The target is a SWIM-type domain-containing protein from Frigoriglobus tundricola, and the sequence used here may represent a single domain of it.

Target sequence: MSATFTGVLPARKSSKHSAIQWRPVTDDTHVAGVLTIHTDRASVAYTVSEFPTDWPGRGFLLAKETAGTEPESERYSVFCAAAGPWGDTCDCKGFTYKATCKHVDAVRALVGNAWL

The binding site spans strands, loops and helical segments, and mixes aromatic side chains with charged groups and accessible backbone. The binder is a 126-residue nanobody, numbered sequentially rather than by an antibody scheme.

Starting nanobody: QVQLQESGGGLVMTGGSLRLSCAVSGRVDSNMNMAWFRQAPGKEREFVSGMRWGGDSTYSADSVKDRFTISRDKTKNTVYLQMNSLKPEDTAVYYCAAYELERDRSTDTGKLKGYWGQGTQVTVSS

Folding the sequences together gives this model.
């Protein structure tokens, strides 16, 4: 039986409610778990893997799941800086334009709750 | 590829000020993280201050928060560290650093690309 954890993302002026679900995977050497991000527009699930970094912090790859079993090419890299959230980054378009995004917020929440 | 070169280090008296410069060559995206680190003899390299190239927000370690200020000049492609009220414990080699995310499609993994300068010595005498 796998556990499922739930949380709420930080409030943003343009987004009132965002929630996450985290389902850890303990018997896969590459995938840490499945993260579902719920927004007012959609619910999107990602497999989450950690990749090593030479810099102080932790790197994560979020691979968007699709219906069915075929891999989908939409993937986002997230970095959570050890020095604090000012150094967090994501390669998605939202982060590129606004220096914040749901992916960073979600992963930082997972790390902050020690679920990652 | 990004290259970083520090300058402006030297010997300064306690209570003095110094401004370090970091010349940045190569392509720099707005979301690239720029930072200063320092390493004193026998200690691990530690974070000092940071900012995004395209942003105005800055962050500094608690030990330097009210004394050191990071900034950048986009027209000169330069990052600065203004160091005021210097103390002997600020003596260290100061490094300019940058990092950005890159996706490695050949291995389907994420990759953090990091760059370091050669360092510049700051010595604060009592």
């Amino acid at each position: 039986m796998s556990a499922t954890f739930t949380g709420v993302l930080p409030a943003r002026k343009s987004s009132k409610h965002s929630a996450i679900q985290w389902r850890p995977v303990t018997d896969d050497t590459h995938v840490a778990g499945v993260l579902t991000i719920h927004t007012d527009r959609a619910s999107v699930a990602y497999t989450v893997s950690e990749f090593p970094t030479d810099w102080p912090g932790r790197g994560f790859l979020l691979a968007k799941e699709t219906a069915g079993t075929e891999p989908e090419s939409e993937r986002y890299s997230v970095f959570c800086a050890a020095a604090g959230p000012w150094g967090d980054t994501c390669d998605c378009k939202g982060f590129t334009y606004k220096a914040t995004c749901k992916h960073v917020d979600a992963v930082r929440a997972l790390v902050g709750n020690a679920w990652l | 590829q990004v290259q970083l070169q520090e300058s402006g280090g030297g010997l300064v008296m306690t209570g003095g000020s110094l401004r370090l410069s970091c010349a940045v060559s190569g392509r720099v995206d707005s979301n690239m993280n720029m930072a200063w680190f320092r390493q004193a003899p026998g200690k691990e390299r530690e974070f000092v201050s940071g900012m995004r190239w395209g942003g105005d927000s800055t962050y500094s370690a608690d030990s330097v928060k009210d004394r050191f200020t990071i900034s950048r000049d986009k027209t000169k492609n330069t990052v600065y560290l203004q160091m005021n009220s210097l103390k002997p414990e600020d003596t260290a080699v100061y490094y300019c650093a940058a990092y950005e995310l890159e996706r490695d499609r050949s291995t389907d993994t994420g990759k953090l690309k990091g760059y370091w300068g050669q360092g510049t010595q700051v010595t604060v005498s009592s």

In the starting complex, target Trp55 lies against binder Phe37, Ala97, Tyr99, Leu112 and Trp116, while target Trp86 meets binder Phe47, Arg52 and Tyr59. All structures, and all gains, losses or ties in binding, are computed rather than measured. Each candidate is made from and compared with the reference, the best design so far, which is initially the starting nanobody.

## Candidate 1

N31M + M34A + R52T alters CDR1 and CDR2. Binder Asn31 hydrogen-bonds to the backbone of target Thr96, and Met34 grazes target Trp86. Binder Arg52 bonds to the target backbone at Trp86 and Asp88 and rests against Phe95. Introducing these edits sharply lowers predicted affinity. No reliable complex emerges, so the loss of arginine's hydrogen bonds is only one plausible cause.

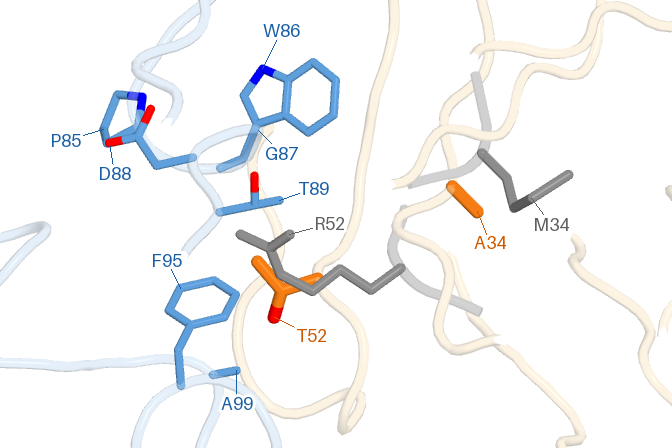
R52T and M34A, with old side chains in gray, new ones in orange, and target residues including Trp86, Asp88 and Phe95 in blue. Here and below, any dashes link polar atoms that lie close in one sampled model; the text follows the consensus of the predictions, so the two can differ.

## Candidate 2

N33W + G114F enlarges binder Asn33, which skims target Trp86, Gly87 and Thr89, and binder Gly114, which just reaches target Trp55. Engineered into the reference, the pair greatly loosens modelled binding. The binder cannot be placed with confidence, perhaps because at least one new ring lacks room.

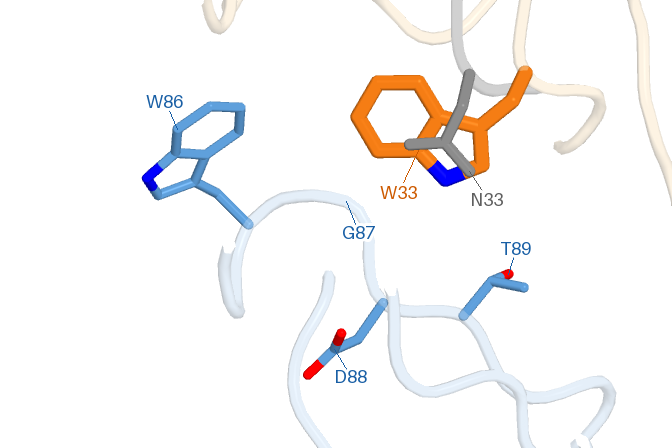
N33W beside target Trp86, Gly87, Asp88 and Thr89.

## Candidate 3

N31T + N33V + G110P replaces binder Asn31, bonded to the target's Thr96 backbone, and two residues in marginal contact: Asn33 near target Trp86, Gly87 and Thr89, and Gly110 near target Phe51, Leu61 and Ser77. Predicted affinity stands above that of the reference, and all three edits are carried forward.

Thr31 now lies against target Phe95 and Thr96, Val33 against target Trp86, and Pro110 against target Phe51 and Leu61. Modest additions of nonpolar surface probably improve the fit, and proline may stiffen CDR3, but the contributions cannot be separated.

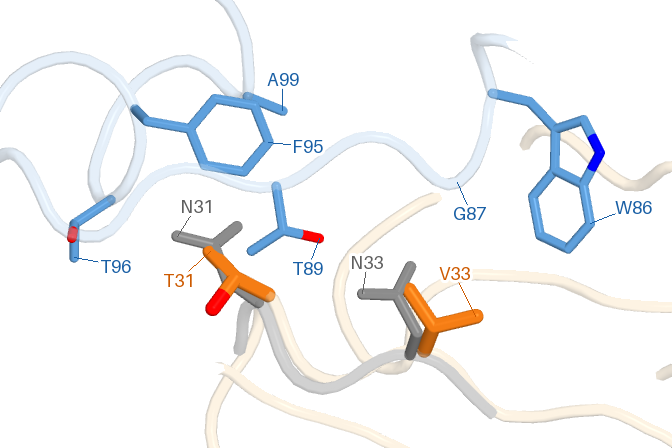
N31T and N33V with target Trp86, Phe95 and Thr96.

## Candidate 4

A98L + P110V changes binder Ala98, at the fringe of target Trp55, and the proline seated on target Phe51 and Leu61. Introducing the pair is predicted to lower affinity substantially, and no dependable pose results. Leucine may crowd the base of CDR3, or valine may fail to hold the shape that proline imposes.

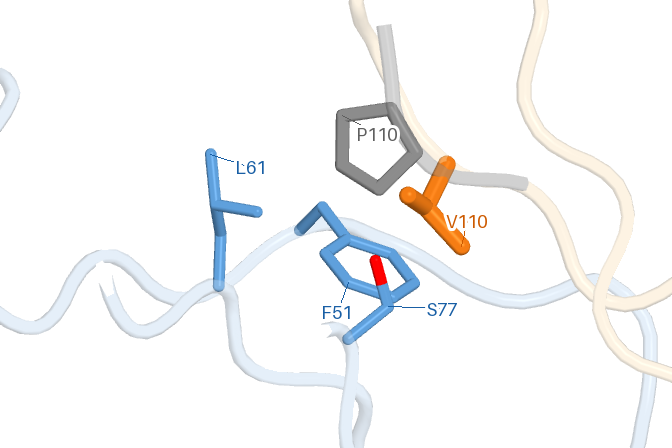
P110V near target Phe51, Leu61 and Ser77.

## Candidate 5

L101V + D108Q shortens binder Leu101, which contacts target Ser77, Val78, Phe79, Thr89 and Cys90, and neutralizes binder Asp108, which forms a salt bridge with target Arg75. Built into the reference, these edits loosen computed binding.

Val101 reaches only target Thr89 and Asp91, Gln108 hydrogen-bonds to target Arg75, and binder Phe37 picks up target Pro56. Either the lost strand packing or the lost charge pair could be responsible.

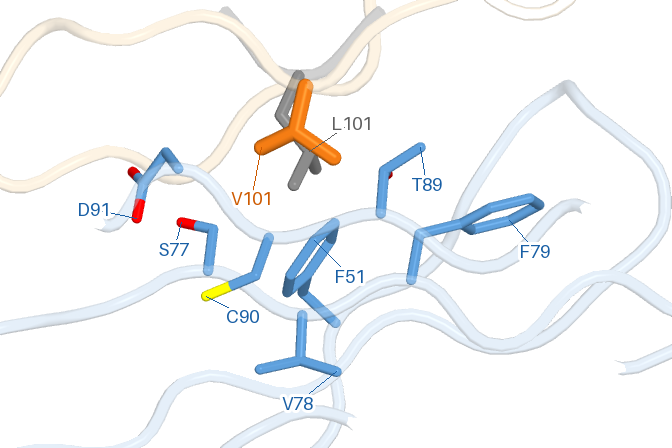
L101V among target Ser77, Phe79, Thr89 and Asp91.

## Candidate 6

Y99F + L101Y enlarges the same leucine and removes the hydroxyl of binder Tyr99, which lies on target Trp55 and Phe79 and bonds to the Gly87 backbone. Modelled affinity falls far below that of the reference. The geometry is uncertain, but phenylalanine cannot supply a hydroxyl hydrogen bond, and tyrosine may be too bulky at position 101.

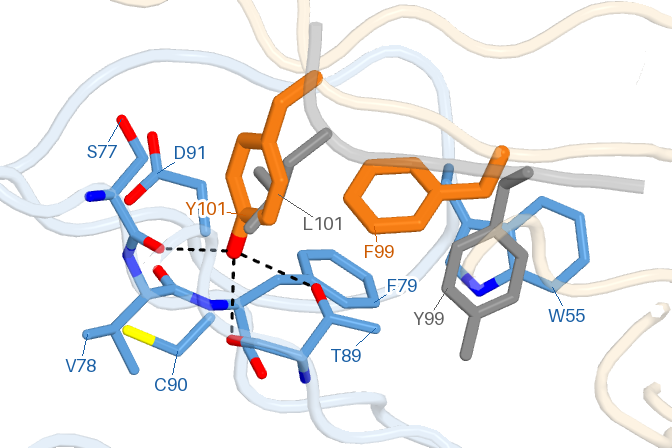
L101Y and Y99F with target Trp55, Phe79 and Thr89.

## Candidate 7

In G50A + Y59F + K111F, the outgoing Tyr59 rests on target Trp86, which binder Gly50 only brushes, and binder Lys111 grazes target Phe51. Introducing the three edits lowers predicted affinity.

Ala50 and Phe59 both contact target Trp86, but binder Val33 loses it, and Phe111 adds no packing. Binder Asp108 gains a backbone hydrogen bond with target Arg75, while binder Arg103 comes close to that like charge. Repulsion there or rearrangement around the tryptophan may outweigh the gains.

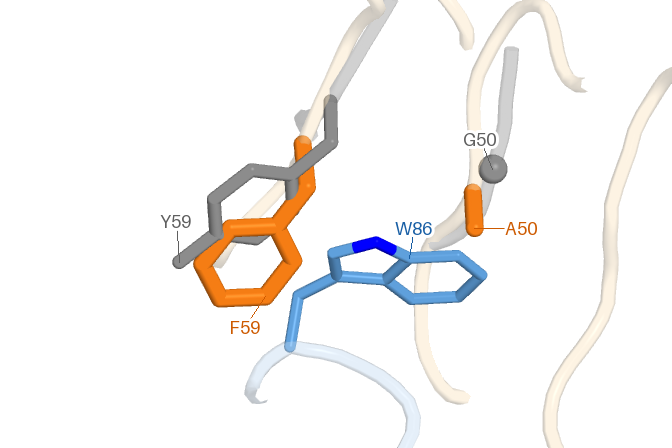
Y59F and G50A around target Trp86.

## Candidate 8

T31K + A98W replaces binder Thr31, set against target Phe95 and Thr96, and binder Ala98, which scarcely meets target Trp55. Engineered into the reference, the pair is expected to loosen binding. Lys31 keeps only target Thr96, and Trp98 remains marginal to the interface, suggesting that an aromatic contact is lost without compensation.

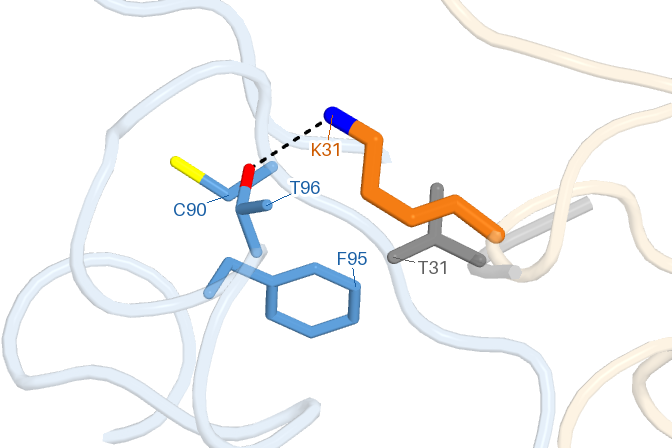
T31K beside target Cys90, Phe95 and Thr96.

## Candidate 9

Y59F + D108Q revisits binder Tyr59, on target Trp86, and binder Asp108, paired with target Arg75. Computed affinity stands about level with that of the reference, which remains candidate 3.

Phe59 retains the tryptophan contact, whereas Gln108 hardly reaches the arginine. The hydroxyl and salt bridge thus appear dispensable here, which points to L101V as the likelier liability in candidate 5, and to G50A or K111F in candidate 7.

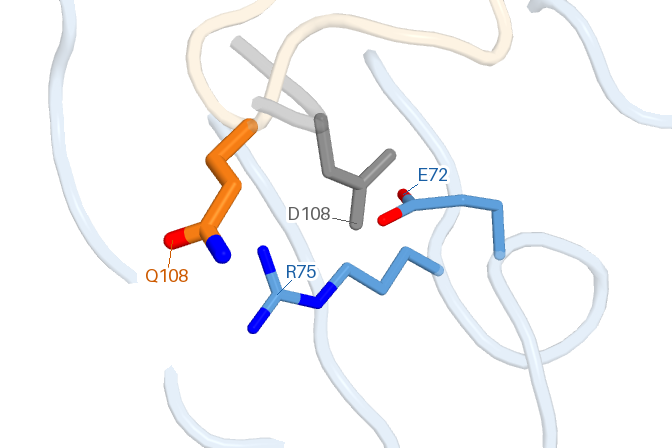
D108Q near target Glu72 and Arg75.

## Candidate 10

T31I + L112N changes the threonine on target Phe95 and Thr96 together with binder Leu112, which nestles among target Thr53, Trp55 and Phe79. Introducing both greatly lowers modelled affinity and leaves no trustworthy pose. A polar amide probably suits this aromatic patch poorly, although T31I may contribute.

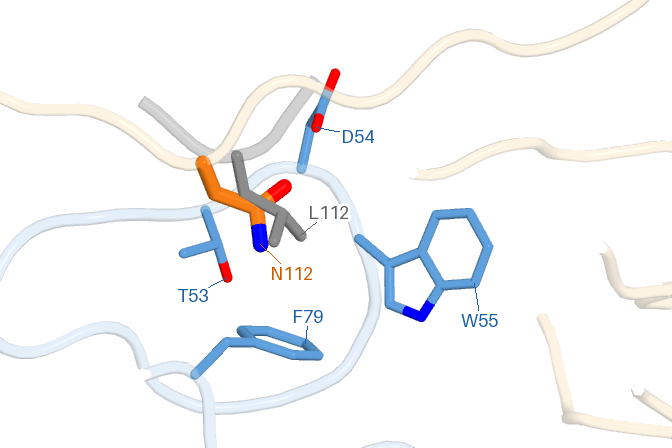
L112N with target Thr53, Asp54, Trp55 and Phe79.

## Candidate 11

D29S + K111S removes two binder charges: Asp29 has no persistent target contact, and Lys111 only skims target Phe51. Placed in the reference, the pair tightens predicted binding, and both serines are carried forward. Ser29 remains free of stable contacts and Ser111 is as peripheral as the lysine, so the contacts do not explain the gain.

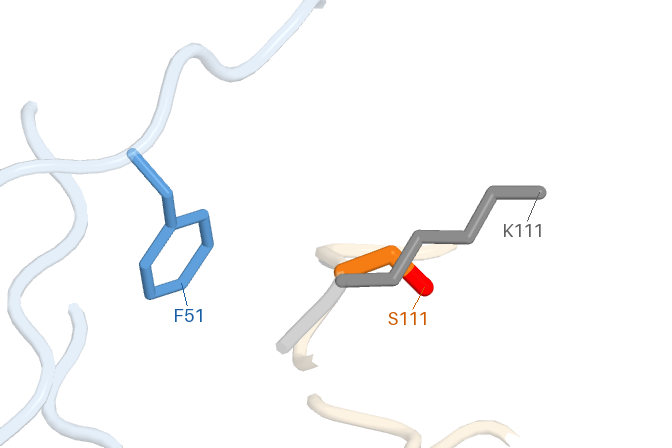
K111S beside target Phe51.

## Candidate 12

G50V + L112T puts β-branched residues in place of binder Gly50, at the edge of target Trp86, and binder Leu112, on target Thr53, Trp55 and Phe79. Predicted affinity lies far below that of the reference.

Thr112 hydrogen-bonds to the backbone and side chain of target Asp54 but gives up Trp55. Val50 adds no packing, and binder Val33 again loses target Trp86. The new polar bonds apparently cannot offset poorer packing on both tryptophans.

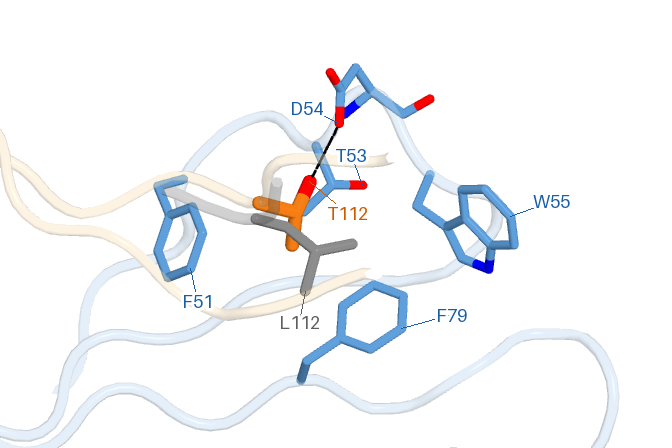
L112T among target Thr53, Asp54, Trp55 and Phe79.

## Candidate 13

G50S + Y99L alters the same glycine near target Trp86 and the tyrosine that joins target Trp55, Phe79 and the Gly87 backbone. Introducing these edits lowers computed affinity by a wide margin.

Ser50 bonds to the target's Trp86 backbone, while binder Arg52 loses its own bond there. Leu99 keeps both aromatic partners but not the bond to target Gly87. Binder Phe47 and Leu101 also release target Ala83 and Phe79, respectively. As in candidate 6, the missing tyrosine hydroxyl may matter, though neither candidate isolates it.

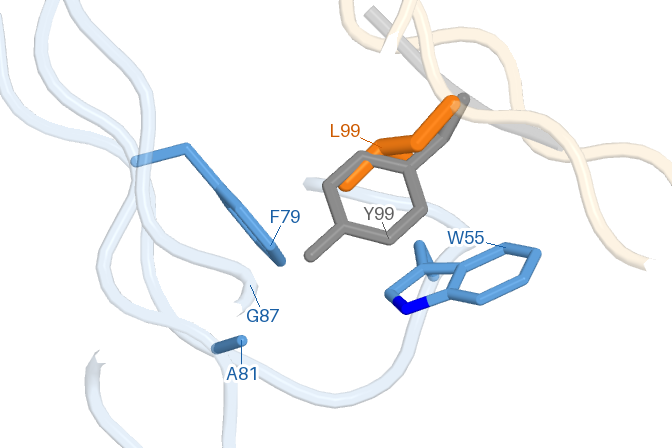
Y99L with target Trp55, Phe79, Ala81 and Gly87.

## Candidate 14

G55I + K113R changes binder Gly55 in CDR2 and Lys113 in CDR3, neither of which touches the target consistently. Engineered into the reference, the pair tightens modelled binding and yields the new reference.

Ile55 lies across target Thr96, Tyr97 and Ala99, whereas Arg113 only brushes target Asp54. Binder Leu112 gains a backbone-to-backbone bond with that aspartate, and binder Phe47 leaves target Ala83 and Trp86. The added nonpolar packing is a plausible source of the gain, but neither edit is tested alone.

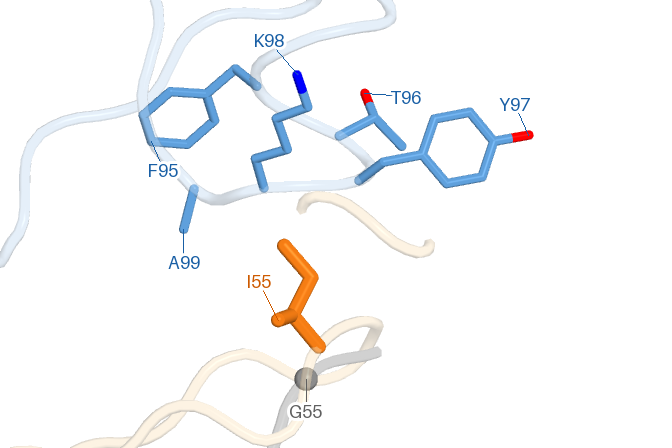
G55I near target Thr96, Tyr97 and Ala99, with the old binder superimposed on the new pose.

## Candidate 15

R103S + L112H replaces two well-connected residues. Binder Arg103 forms a salt bridge with target Asp91 and hydrogen-bonds to target Ser77 and the Arg75 backbone, despite the nearby like charge. Binder Leu112 holds target Thr53, Trp55, Phe79 and the Asp54 backbone. Affinity after these edits is predicted to stand far below that of the reference.

Ser103 makes no lasting contact, and His112 keeps only target Thr53 and Phe79. These losses probably outweigh new packing of binder Phe47 on target Ala83 and binder Arg52 on target Ala99.

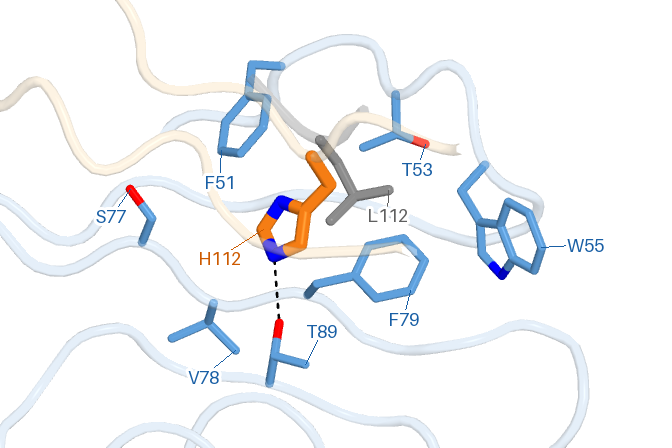
L112H among target Phe51, Thr53, Trp55 and Phe79.

## Candidate 16

M32L + S106L substitutes leucine for binder Met32 and Ser106, both without stable target contacts. Introducing the pair raises predicted affinity, and this candidate becomes the reference.

Neither leucine engages the target, but the backbone of binder Thr31 now bonds to target Thr89, and binder Leu101 reaches target Phe51. The effect may be indirect, through the conformation of CDR1 or CDR3.

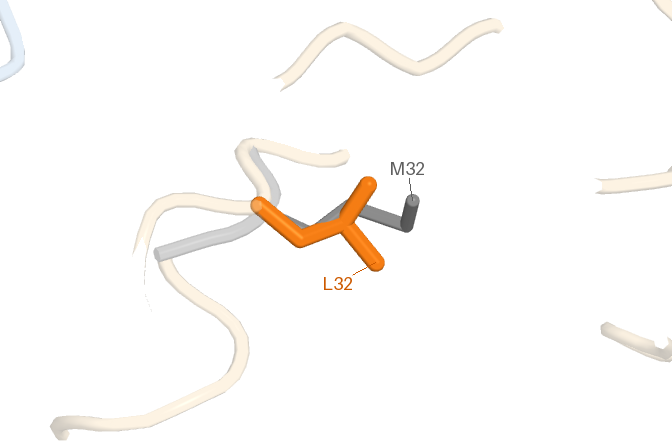
M32L, with no target residue close enough to be drawn.

## Candidate 17

D108H + G114I changes binder Asp108, salt-bridged to target Arg75, and binder Gly114, in faint contact with target Asp54 and Trp55. Built into the reference, the edits loosen computed binding.

Ile114 settles against both neighbors, but His108 merely grazes target Glu72. Binder Ile55 and Leu101 lose target Thr96 and Phe51, respectively. Since candidate 9 tolerates loss of the salt bridge, a shift caused by added bulk seems the likelier explanation.

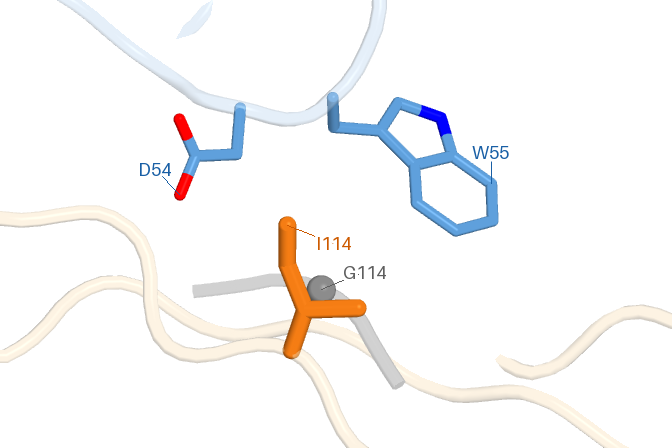
G114I beside target Asp54 and Trp55.

## Candidate 18

S111D + L112F + G114N alters binder Leu112, which contacts target Thr53, Asp54, Trp55 and Phe79, and two lightly engaged neighbors, Ser111 near target Phe51 and Gly114 near target Asp54 and Trp55. Modelled affinity stands far below that of the reference.

Phe112 keeps the packing partners but loses the backbone bond to target Asp54. Asn114 meets target Trp55, and Asp111 has no stable contact. Binder Phe47, Ser57 and Leu101 gain contacts, but Thr31 loses target Thr89 and Asp91, and Ile55 loses target Thr96. Extra bulk may displace the binder, although no single edit can be blamed.

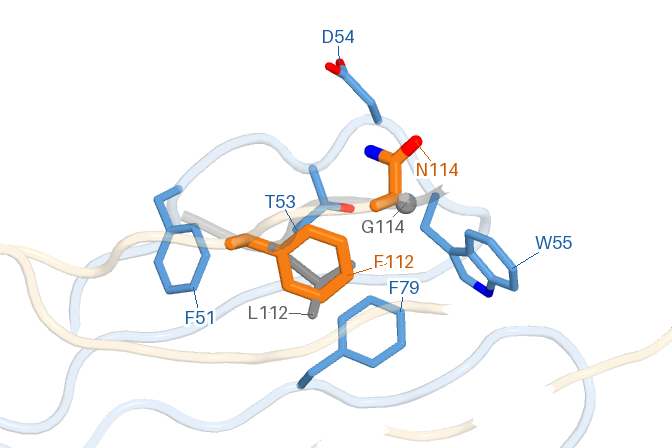
L112F and G114N with target Thr53, Asp54, Trp55 and Phe79.

## Final design and target preferences

Candidate 16 is the best design overall, with a confidently modelled interface and predicted binding far better than at the start. It carries D29S + N31T + M32L + N33V + G55I + S106L + G110P + K111S + K113R.

Final nanobody: QVQLQESGGGLVMTGGSLRLSCAVSGRVSSTLVMAWFRQAPGKEREFVSGMRWGIDSTYSADSVKDRFTISRDKTKNTVYLQMNSLKPEDTAVYYCAAYELERDRLTDTPSLRGYWGQGTQVTVSS

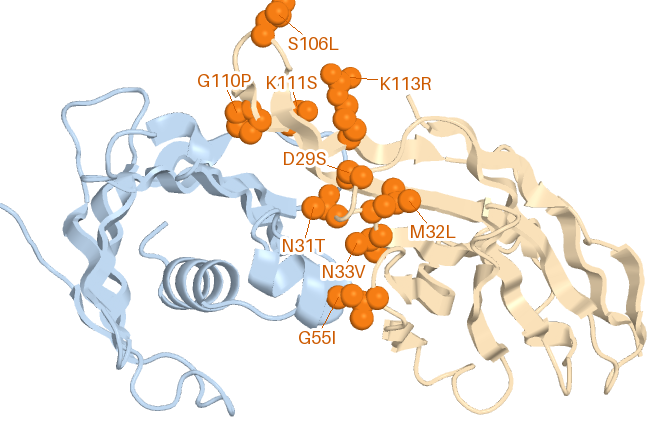
The final complex, with the target in pale blue, the binder in pale orange, and side chains that differ from the start as orange spheres.

The predictions favor a hydrophobic center around target Trp55, formed by binder Phe37, Ala97, Tyr99, Leu112 and Trp116. Tyrosine suits position 99 by combining aromatic packing with a bond to the target backbone. Leucine suits position 112, and also position 101, where it spans target Phe51, Ser77, Thr89 and Cys90. Polar anchoring comes from binder Arg52, on the target backbone at Trp86 and Asp88, and binder Arg103, paired with target Asp91. Binder position 59 accepts either tyrosine or phenylalanine against target Trp86, and position 108 tolerates glutamine.

At the rim, the models favor moderate side chains that add packing: Thr31 on target Thr89 and Asp91, Ile55 along target Thr96 to Ala99, and Pro110 on target Phe51 and Leu61. Edits outside the contact surface can also help.

The predictions disfavor designs that replace binder Arg52, Tyr99, Leu101, Arg103 or Leu112, or enlarge Gly50, Ala98 or Gly114. Because every candidate combines edits, these preferences are inferences. The most consistent concerns binder Leu112, whose replacement by asparagine, threonine, histidine or phenylalanine always accompanies a large predicted loss.